Successive side-chain changes in a minibinder against a bacterial winged helix-turn-helix protein

The target was a winged helix-turn-helix domain-containing protein from Bacteroidales. Every structure and every outcome below was computed, the outcomes being derived from how the predicted complexes scored at their interfaces, and none was measured.

Target sequence: MKALTIAENAGRIWRVLEETYTITSTQMMKRLELDDVAMFAAIGWLAREKKIFCCENRGECYISNKRPLDFFSFG

Starting minibinder, the first working design: SSKSKAEEIAELIKKAAEKGSKSAMMEQFAEIFAEVSDEEILEFYDELIKFLEKARKEVKSPEQKRYIQIAIMAIKLIMEEIRAQ

Predicted structure:
């Protein structure tokens, strides 16, 4: 019906991260059907609340609910 | 030189846009919002937008301008949500 607020989209992103732990921004936008502006705004909102970490690697932005060091300790 | 924090951040965003990397833009964008205090946040965002508009004029390709425009529009939406609280 109407476009979701930034806070609503931030909540949608957070719920995906509870499931995946880590996901690329491209995969997140595809899953949630977010355009660039909505995605950037929601990510900024979550980062302001200090709930997420973003790390660019080889042309992809990885979004995670874990600190970067924890992100790489899967071995 | 005594560049403001907003000007420094706008330059980082400009550099990411010049690389043509939306992913690098998103990383820089997230870092901005993780570090800014609540008390002067809207004034900081207003200043940041001014420097981003300048950066948008300085970059050469429409794609680079579009990347910076995405950042500007996202910041404006965040400001509107903060003001609504």
């Amino acid at each position: 019906m109407k476009a979701l607020t930034i806070a609503e989209n931030a909540g949608r992103i957070w719920r995906v991260l509870e499931e995946t732990y880590t996901i690329t921004s491209t995969q997140m936008m595809k899953r949630l059907e977010l355009d660039d502006v909505a995605m950037f705004a929601a990510i900024g909102w979550l980062a302001r609340e200090k709930k997420i970490f973003c790390c660019e690697n080889r042309g992809e932005c990885y979004i995670s609910n874990k600190r970067p060091l924890d992100f790489f300790s899967f071995g | 030189s005594s560049k403001s924090k907003a000007e420094e951040i706008a330059e980082l965003i400009k550099k990411a846009a010049e690389k043509g990397s939306k992913s690098a833009m998103m990383e820089q964008f997230a870092e901005i919002f993780a570090e800014v205090s609540d008390e002067e946040i809207l004034e900081f965002y207003d200043e940041l937008i001014k420097f981003l508009e300048k950066a948008r004029k300085e970059v050469k390709s429409p794609e680079q301008k579009r990347y910076i425009q995405i950042a500007i529009m996202a910041i404006k939406l965040i400001m509107e949500e903060i003001r609504a609280q």

1. The first round combined p.Lys22Tyr in helix 2 of the binder with p.Tyr67Gln and p.Ile78Val in helix 4. The modelled interface deteriorated sharply, and the working design was kept. Lys22 had packed on the target's Asp36 and Phe40 and formed a salt bridge with Asp36, while Ile78 had packed on the target's Ala41, Gly44 and Trp45. Tyr67 had made no steady contact with the target. The variant was not placed with confidence, so its new contacts cannot be read and the cause stays open.

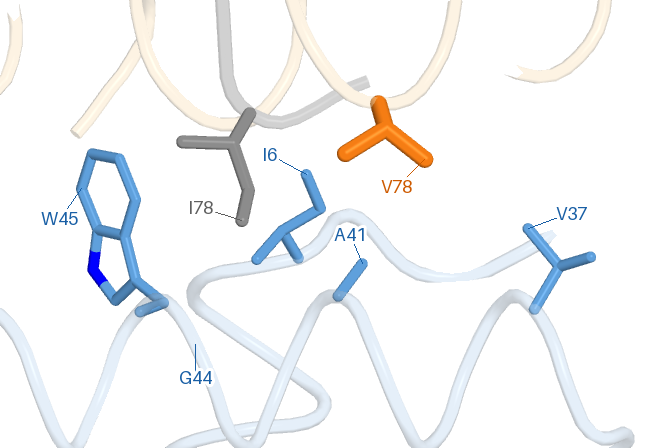
The binder change p.Ile78Val, with the old side chain in gray, the new one in orange and the target's Ile6, Val37, Ala41, Gly44 and Trp45 in blue, the variant being laid onto the earlier design's pose. Only one of the repeated predictions is pictured each time, with dashes for its possible hydrogen bonds; the text counts only contacts that most of the models share.

2. The next round made p.Lys22Tyr and p.Ile78Val without the change at position 67. The modelled interface deteriorated, though less than in round 1, and the working design stayed as it was. Tyr22 exchanged the salt bridge for a hydrogen bond to the target's Asp36 and also packed on Met29 and Phe40. Val78 still packed on the target's Ala41 and Trp45 but no longer on Gly44, and Glu81 of the binder lost Ile6. The shorter Val side chain probably filled this site less well. The milder loss suggests that p.Tyr67Gln had added harm, which the contacts do not explain.

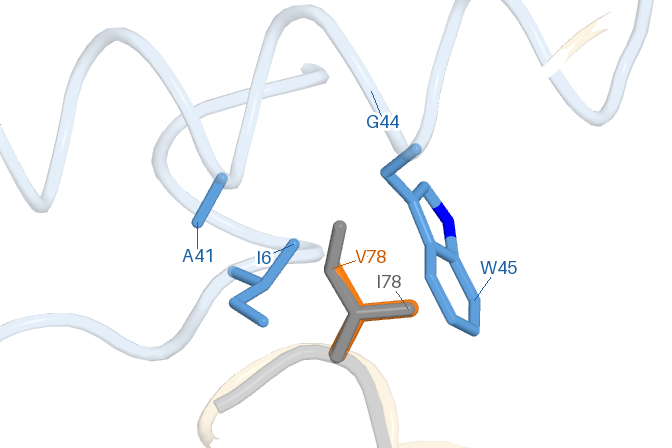
The binder change p.Ile78Val beside the target's Ile6, Ala41, Gly44 and Trp45.

3. This round joined p.Phe29Ile and p.Ala34Leu in helix 2 with p.Asp38Ser in helix 3. The modelled interface deteriorated sharply, so none of the three was carried forward. Ile29 kept the target's Phe40 but lost Gly44, Leu34 only grazed Ala47, and Ser38 replaced a salt bridge to Arg48 with a hydrogen bond. Nearby, the binder's Ser23 lost its bond to the backbone of the target's Gly59. Loss of the aromatic ring at position 29 may have contributed, but the round does not separate the three changes.

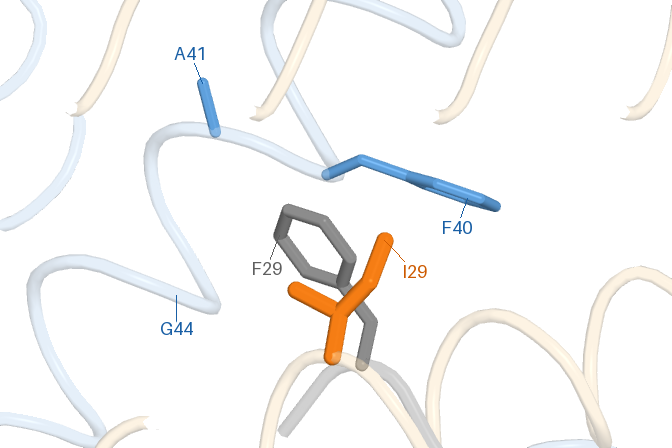
The binder change p.Phe29Ile beside the target's Phe40, Ala41 and Gly44.

4. Here p.Lys22Tyr was paired with p.Ala71Val in helix 4. The modelled interface held about level, and the working design was retained. Tyr22 packed on the target's Asp36 and Phe40 and hydrogen-bonded to Asp36, in place of the Lys salt bridge. Val71 packed on Phe40, which Ala71 had not steadily reached. The binder's Ser23 shifted from Gly59 and Glu60 towards Glu56. The added nonpolar contact may have offset the lost charge pairing.

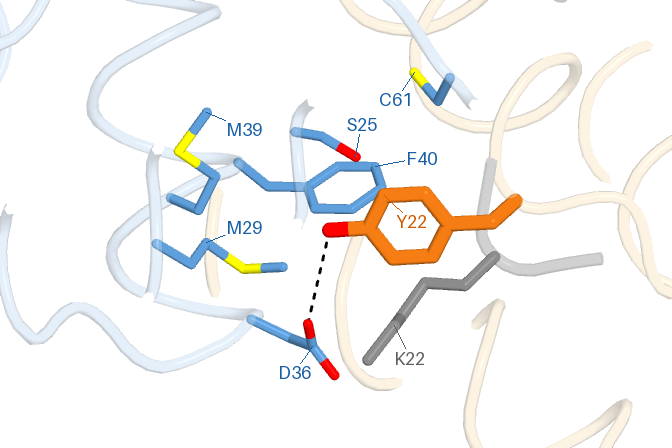
The binder change p.Lys22Tyr beside the target's Ser25, Met29, Asp36, Met39, Phe40 and Cys61.

5. Two nonpolar residues were replaced next, through p.Phe33Trp in helix 2 and p.Ile82Met in helix 4. The modelled interface deteriorated sharply, leaving the working design unchanged. Phe33 had packed on the target's Gly44, and Ile82 on Trp45 and Arg48. No trustworthy placement of the variant was predicted. The larger Trp may have been too bulky beside Gly44, but the result cannot be assigned to either change.

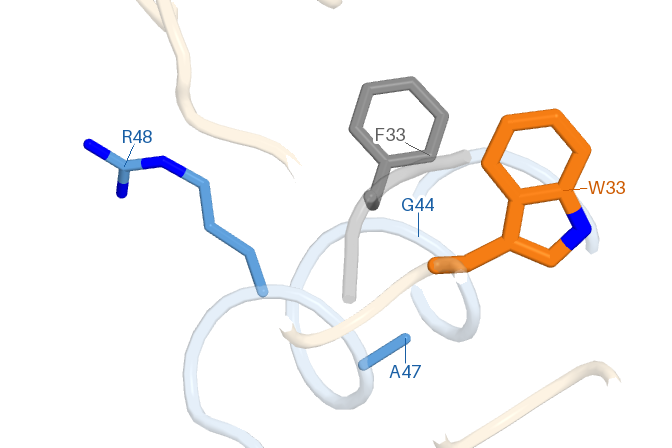
The binder change p.Phe33Trp beside the target's Gly44, Ala47 and Arg48, with the variant laid onto the earlier design's pose.

6. Within helix 2, p.Met25Arg was combined with p.Phe33Met. Again the modelled interface deteriorated sharply, and neither change was kept. Met25 had packed on the target's Phe40 and Phe33 on Gly44. The variant's position on the target was too uncertain to show what replaced those contacts. A charged Arg is a plausible poor match for the nonpolar Phe40, though the effect of p.Phe33Met was not isolated.

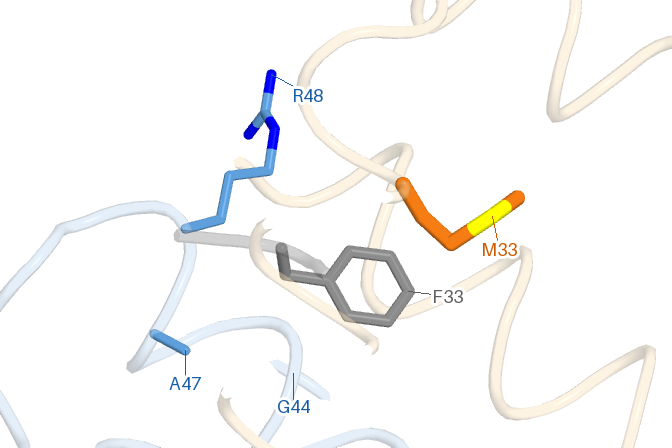
The binder change p.Phe33Met beside the target's Gly44, Ala47 and Arg48, with the variant laid onto the earlier design's pose.

7. Three helix 2 changes came together: p.Ser23Arg, p.Met25Phe and p.Ala34Gln. The modelled interface deteriorated sharply, and the working design remained in place. Ser23 had hydrogen-bonded to the backbone of the target's Gly59 and Cys61, whereas Arg23 packed on Cys55 and Glu56 instead. Phe25 still packed on Phe40, Gln34 made only slight contact with Ala47, and the binder's Lys22 no longer packed on Asp36. The much larger side chain at position 23 may have disturbed the fit.

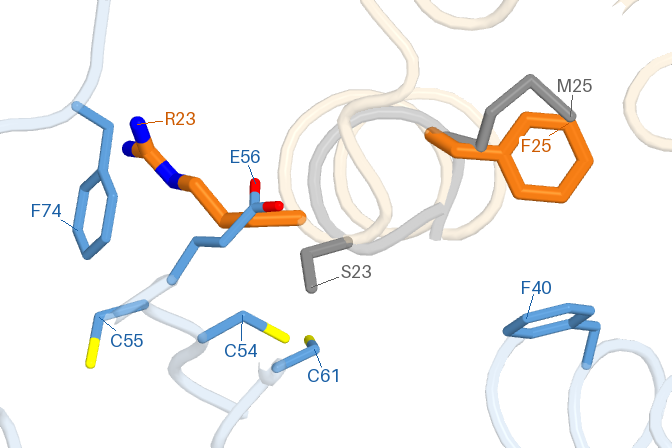
The binder changes p.Ser23Arg and p.Met25Phe beside the target's Phe40, Cys54, Cys55, Glu56, Cys61 and Phe74, with the old binder laid onto the new pose.

8. This round brought together p.Asp38Glu in helix 3 and p.Ile78Asp and p.Glu81Phe in helix 4. The modelled interface deteriorated sharply, and all three were set aside. Asp38 had paired with the target's Arg48, Ile78 had packed on Ala41, Gly44 and Trp45, and Glu81 had packed on Ile6 and Trp45. The new arrangement was not predicted with confidence. A negative charge in place of Ile78 probably suited that largely nonpolar surface badly, but the other changes may also have mattered.

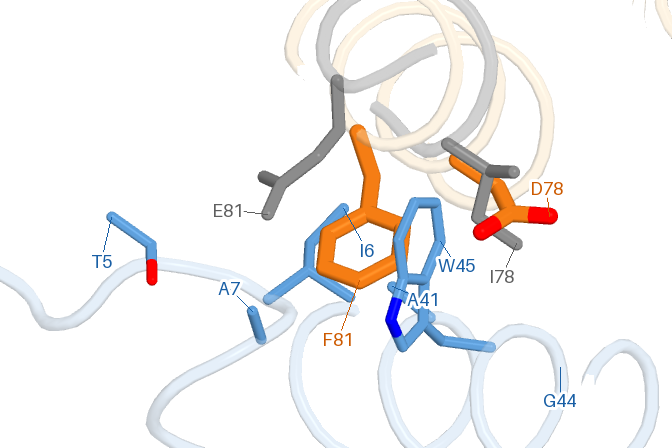
The binder changes p.Ile78Asp and p.Glu81Phe beside the target's Thr5, Ile6, Ala7, Ala41, Gly44 and Trp45, with the variant laid onto the earlier design's pose.

9. Helix 2 then received p.Glu27Ile and p.Ala34Asn. The modelled interface improved, and both changes were carried forward into a new working design. Glu27 had packed on the target's Cys55 and Glu56 and hydrogen-bonded to the backbone of Glu56. Ile27 gave up that bond but packed on Cys55, Glu56 and Cys61. At Asn34 the binder's backbone bonded to Lys50, and Phe33 gained Ala47. A nonpolar side chain beside the two cysteines, without a negative charge near Glu56, may have helped. The two changes were not separated.

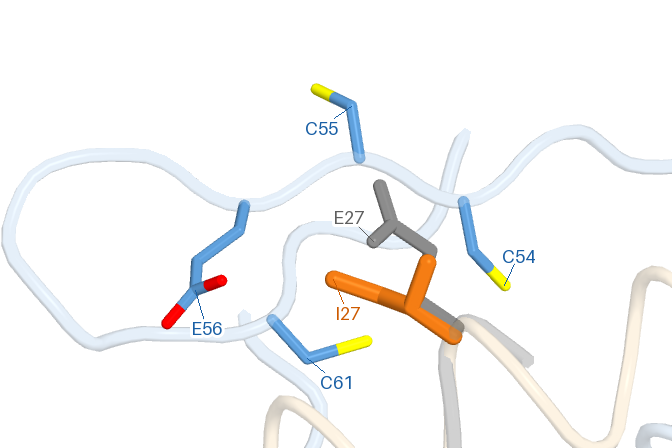
The binder change p.Glu27Ile beside the target's Cys54, Cys55, Glu56 and Cys61.

10. On this new background, p.Lys22Arg was joined by p.Leu77Met in helix 4. The modelled interface stayed about the same, and the working design was not replaced. Arg22 preserved the salt bridge with the target's Asp36 and packed on Met29 and Phe40. Met77 kept the contacts of Leu77 with Ile6 and Ala41. Both replacements conserved the character of the original side chains, which fits the small effect.

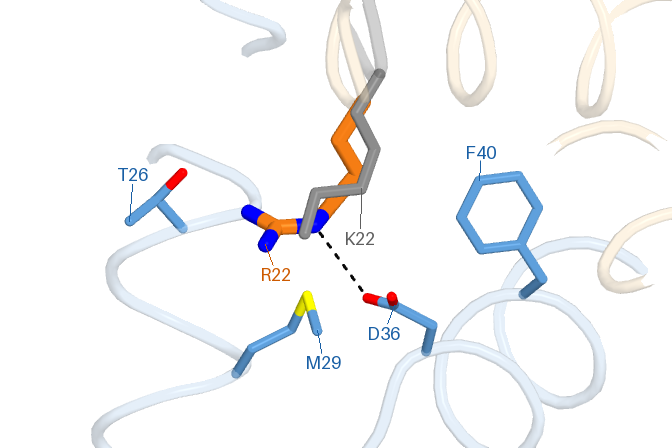
The binder change p.Lys22Arg beside the target's Thr26, Met29, Asp36 and Phe40.

11. The following round paired p.Phe29Ile with p.Ile78Thr. The modelled interface deteriorated sharply, and neither change was adopted. Ile29 still packed on the target's Phe40, but Thr78 kept only Trp45 and lost Ala41 and Gly44. Elsewhere in the binder, Ile27 lost Cys61 and Leu77 lost Ile6. The more polar Thr probably served this patch less well than Ile, although p.Phe29Ile may have shared in the loss.

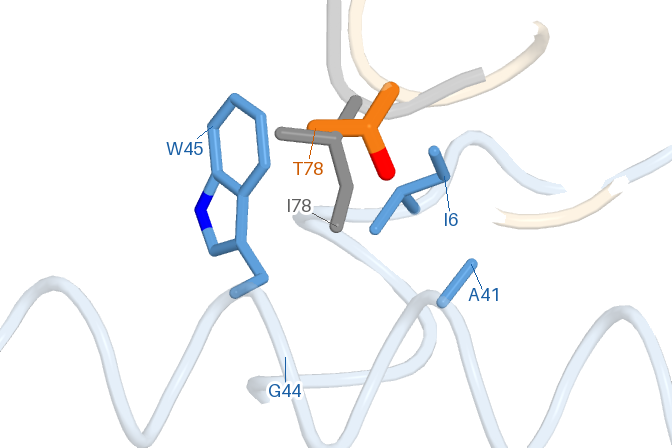
The binder change p.Ile78Thr beside the target's Ile6, Ala41, Gly44 and Trp45.

12. Three positions in helix 2 changed at once, through p.Lys22Met, p.Phe29Tyr and p.Asn34Leu. The modelled interface was almost unmoved, and the working design carried on unaltered. Met22 lost the salt bridge but still packed on the target's Asp36 and Phe40. Tyr29 packed on Phe40 and Gly44 and hydrogen-bonded to the backbone of Phe40. Leu34 lost the backbone bond to Lys50. The gains at Tyr29, which remained aromatic, may have balanced losses elsewhere.

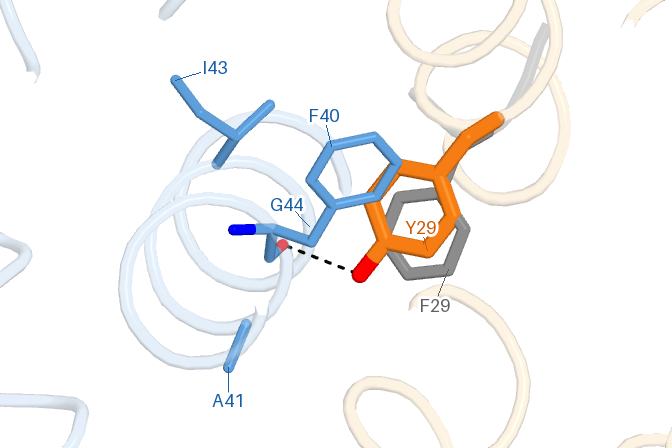
The binder change p.Phe29Tyr beside the target's Phe40, Ala41, Ile43 and Gly44.

13. Another triple change comprised p.Ser23Ala, p.Phe29His and p.Ile78Leu. The modelled interface deteriorated sharply, and the working design was left intact. Ser23 had bonded to the backbone of the target's Gly59 and Cys61, Phe29 had packed on Phe40, and Ile78 had packed on Ala41, Gly44 and Trp45. The prediction gave no dependable placement. The more polar His may have been a poor substitute for Phe against Phe40, but no single change can be blamed.

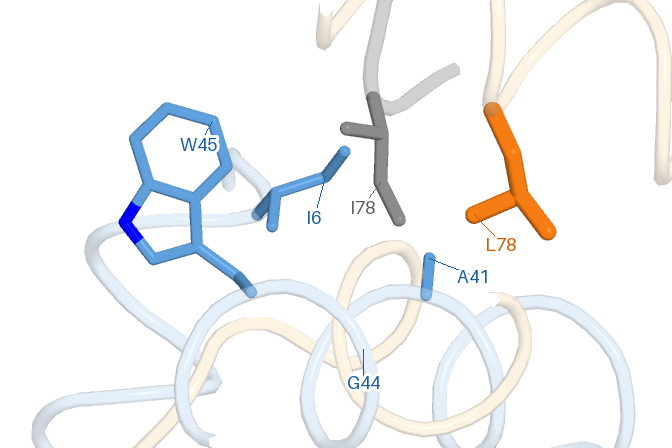
The binder change p.Ile78Leu beside the target's Ile6, Ala41, Gly44 and Trp45, with the variant laid onto the earlier design's pose.

14. Next, p.Lys22Tyr was combined with p.Ala74Gln in helix 4. The modelled interface deteriorated sharply, and the pair was dropped. Ala74 had packed on the target's Phe40 and Ala41. No reliable binding arrangement emerged for the variant. Tyr22 had been tolerated beside Val71 in round 4, so suspicion falls on the larger, polar Gln at a nonpolar contact, though this remains an inference.

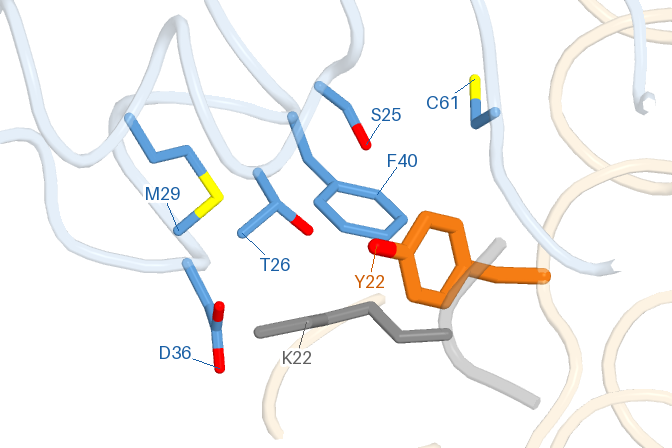
The binder change p.Lys22Tyr beside the target's Ser25, Thr26, Met29, Asp36, Phe40 and Cys61, with the variant laid onto the earlier design's pose.

15. This round joined p.Lys22Asp with p.Tyr45Phe in helix 3. The modelled interface neither improved nor deteriorated appreciably, and the working design stood. Asp22 lost all steady contact with the target, as expected for a negative charge near Asp36, and Phe45 lost the faint touch of Tyr45 on Arg48. Meanwhile the binder's Asp38 formed a salt bridge with Arg48, and the backbone of Phe33 bonded to Lys50. These gains may have compensated.

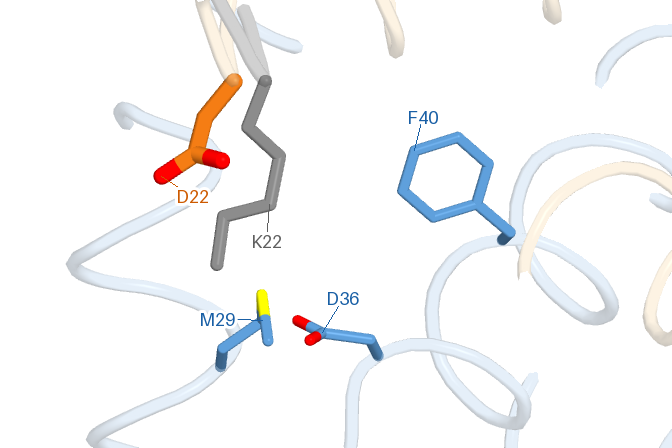
The binder change p.Lys22Asp beside the target's Met29, Asp36 and Phe40.

16. Side chains were then trimmed or neutralized by p.Ser23Gly and p.Asp38Asn. The modelled interface remained about level, and the working design was kept. Gly23 lost the bonds to the backbone of the target's Gly59 and Cys61 and only brushed Cys61. Asn38 gave up a slight contact with Arg48. The contacts do not explain why losing the Ser23 bonds cost so little.

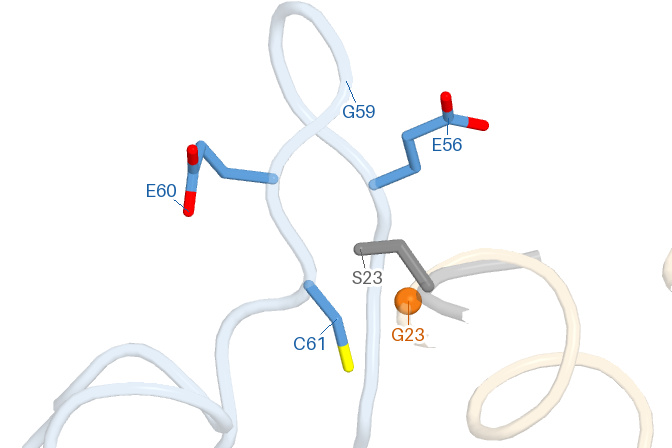
The binder change p.Ser23Gly beside the target's Glu56, Gly59, Glu60 and Cys61.

17. This round combined p.Lys22Tyr, p.Tyr45Ala and p.Ala71Val. The modelled interface improved, and all three changes entered the working design. Tyr22 packed on the target's Met29, Asp36 and Phe40 and hydrogen-bonded to Asp36, while Val71 added packing on Phe40. Ala45 made no steady contact, but the binder's Asp38 gained a salt bridge with Arg48. More nonpolar contact around Phe40 may have helped. Tyr22 and Val71 had only held level on the starting design, and neither the new background nor p.Tyr45Ala was tested separately as the source of the difference.

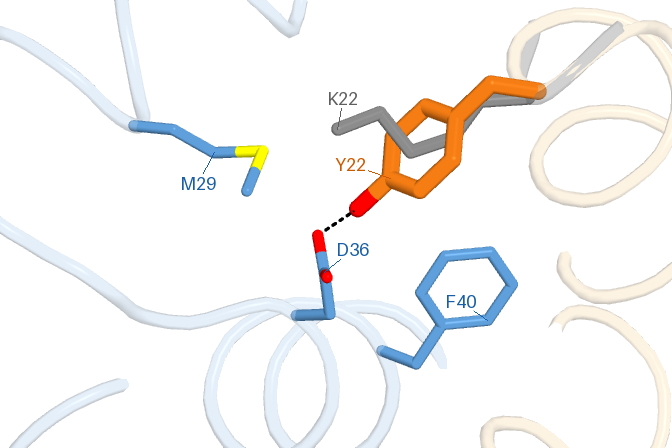
The binder change p.Lys22Tyr beside the target's Met29, Asp36 and Phe40.

The design from round 17 was the best overall, and its modelled interface was far better than that of the starting design. It carried p.Lys22Tyr, p.Glu27Ile, p.Ala34Asn, p.Tyr45Ala and p.Ala71Val.

Final design: SSKSKAEEIAELIKKAAEKGSYSAMMIQFAEIFNEVSDEEILEFADELIKFLEKARKEVKSPEQKRYIQIVIMAIKLIMEEIRAQ

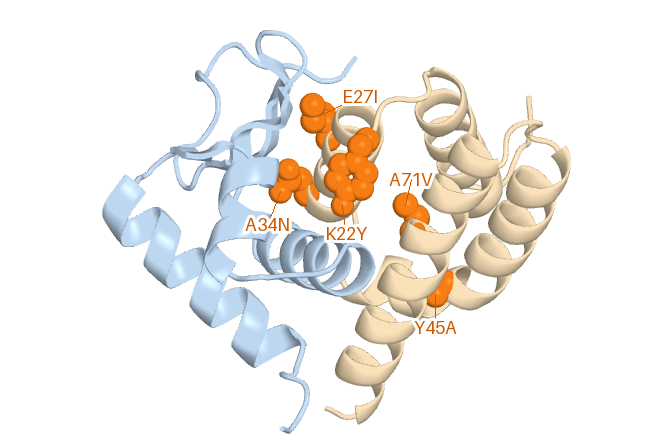
The whole final complex, with the target in pale blue, the binder in pale orange and the side chains that differ from the start as orange spheres.

For this target, the predictions favored a binder whose helices 2 and 4 present a mainly nonpolar face. Around the target's Phe40, they favored Met25, an aromatic residue at position 29 and a small Ala74, with Val71 as a possible addition. Position 29 tolerated Tyr, whereas Ile and His appeared only in combinations that deteriorated. Ile78 deserved particular care at Ala41, Gly44 and Trp45: Val, Thr, Asp and Leu all accompanied losses, although never as single changes. Phe33 and Ile82 were also best left alone on the evidence available. Near Cys55 and Cys61, nonpolar Ile27 was favored over Glu, with the reservation that it arrived together with Asn34.

Polar contacts appeared more negotiable. Position 22 accepted several kinds of side chain, and Tyr22, which combines packing with a hydrogen bond to the target's Asp36, belonged to the best design. Ser23 could become Gly without predicted loss, but a bulky Arg there was part of a sharp deterioration. The salt bridge from Asp38 to the target's Arg48 looked helpful rather than essential, since Asn38 was tolerated. The predictions therefore advise against placing charge or extra polarity on the nonpolar patches, and against enlarging residues that sit in close contact. Where changes came together, these remain cautions, not settled rules.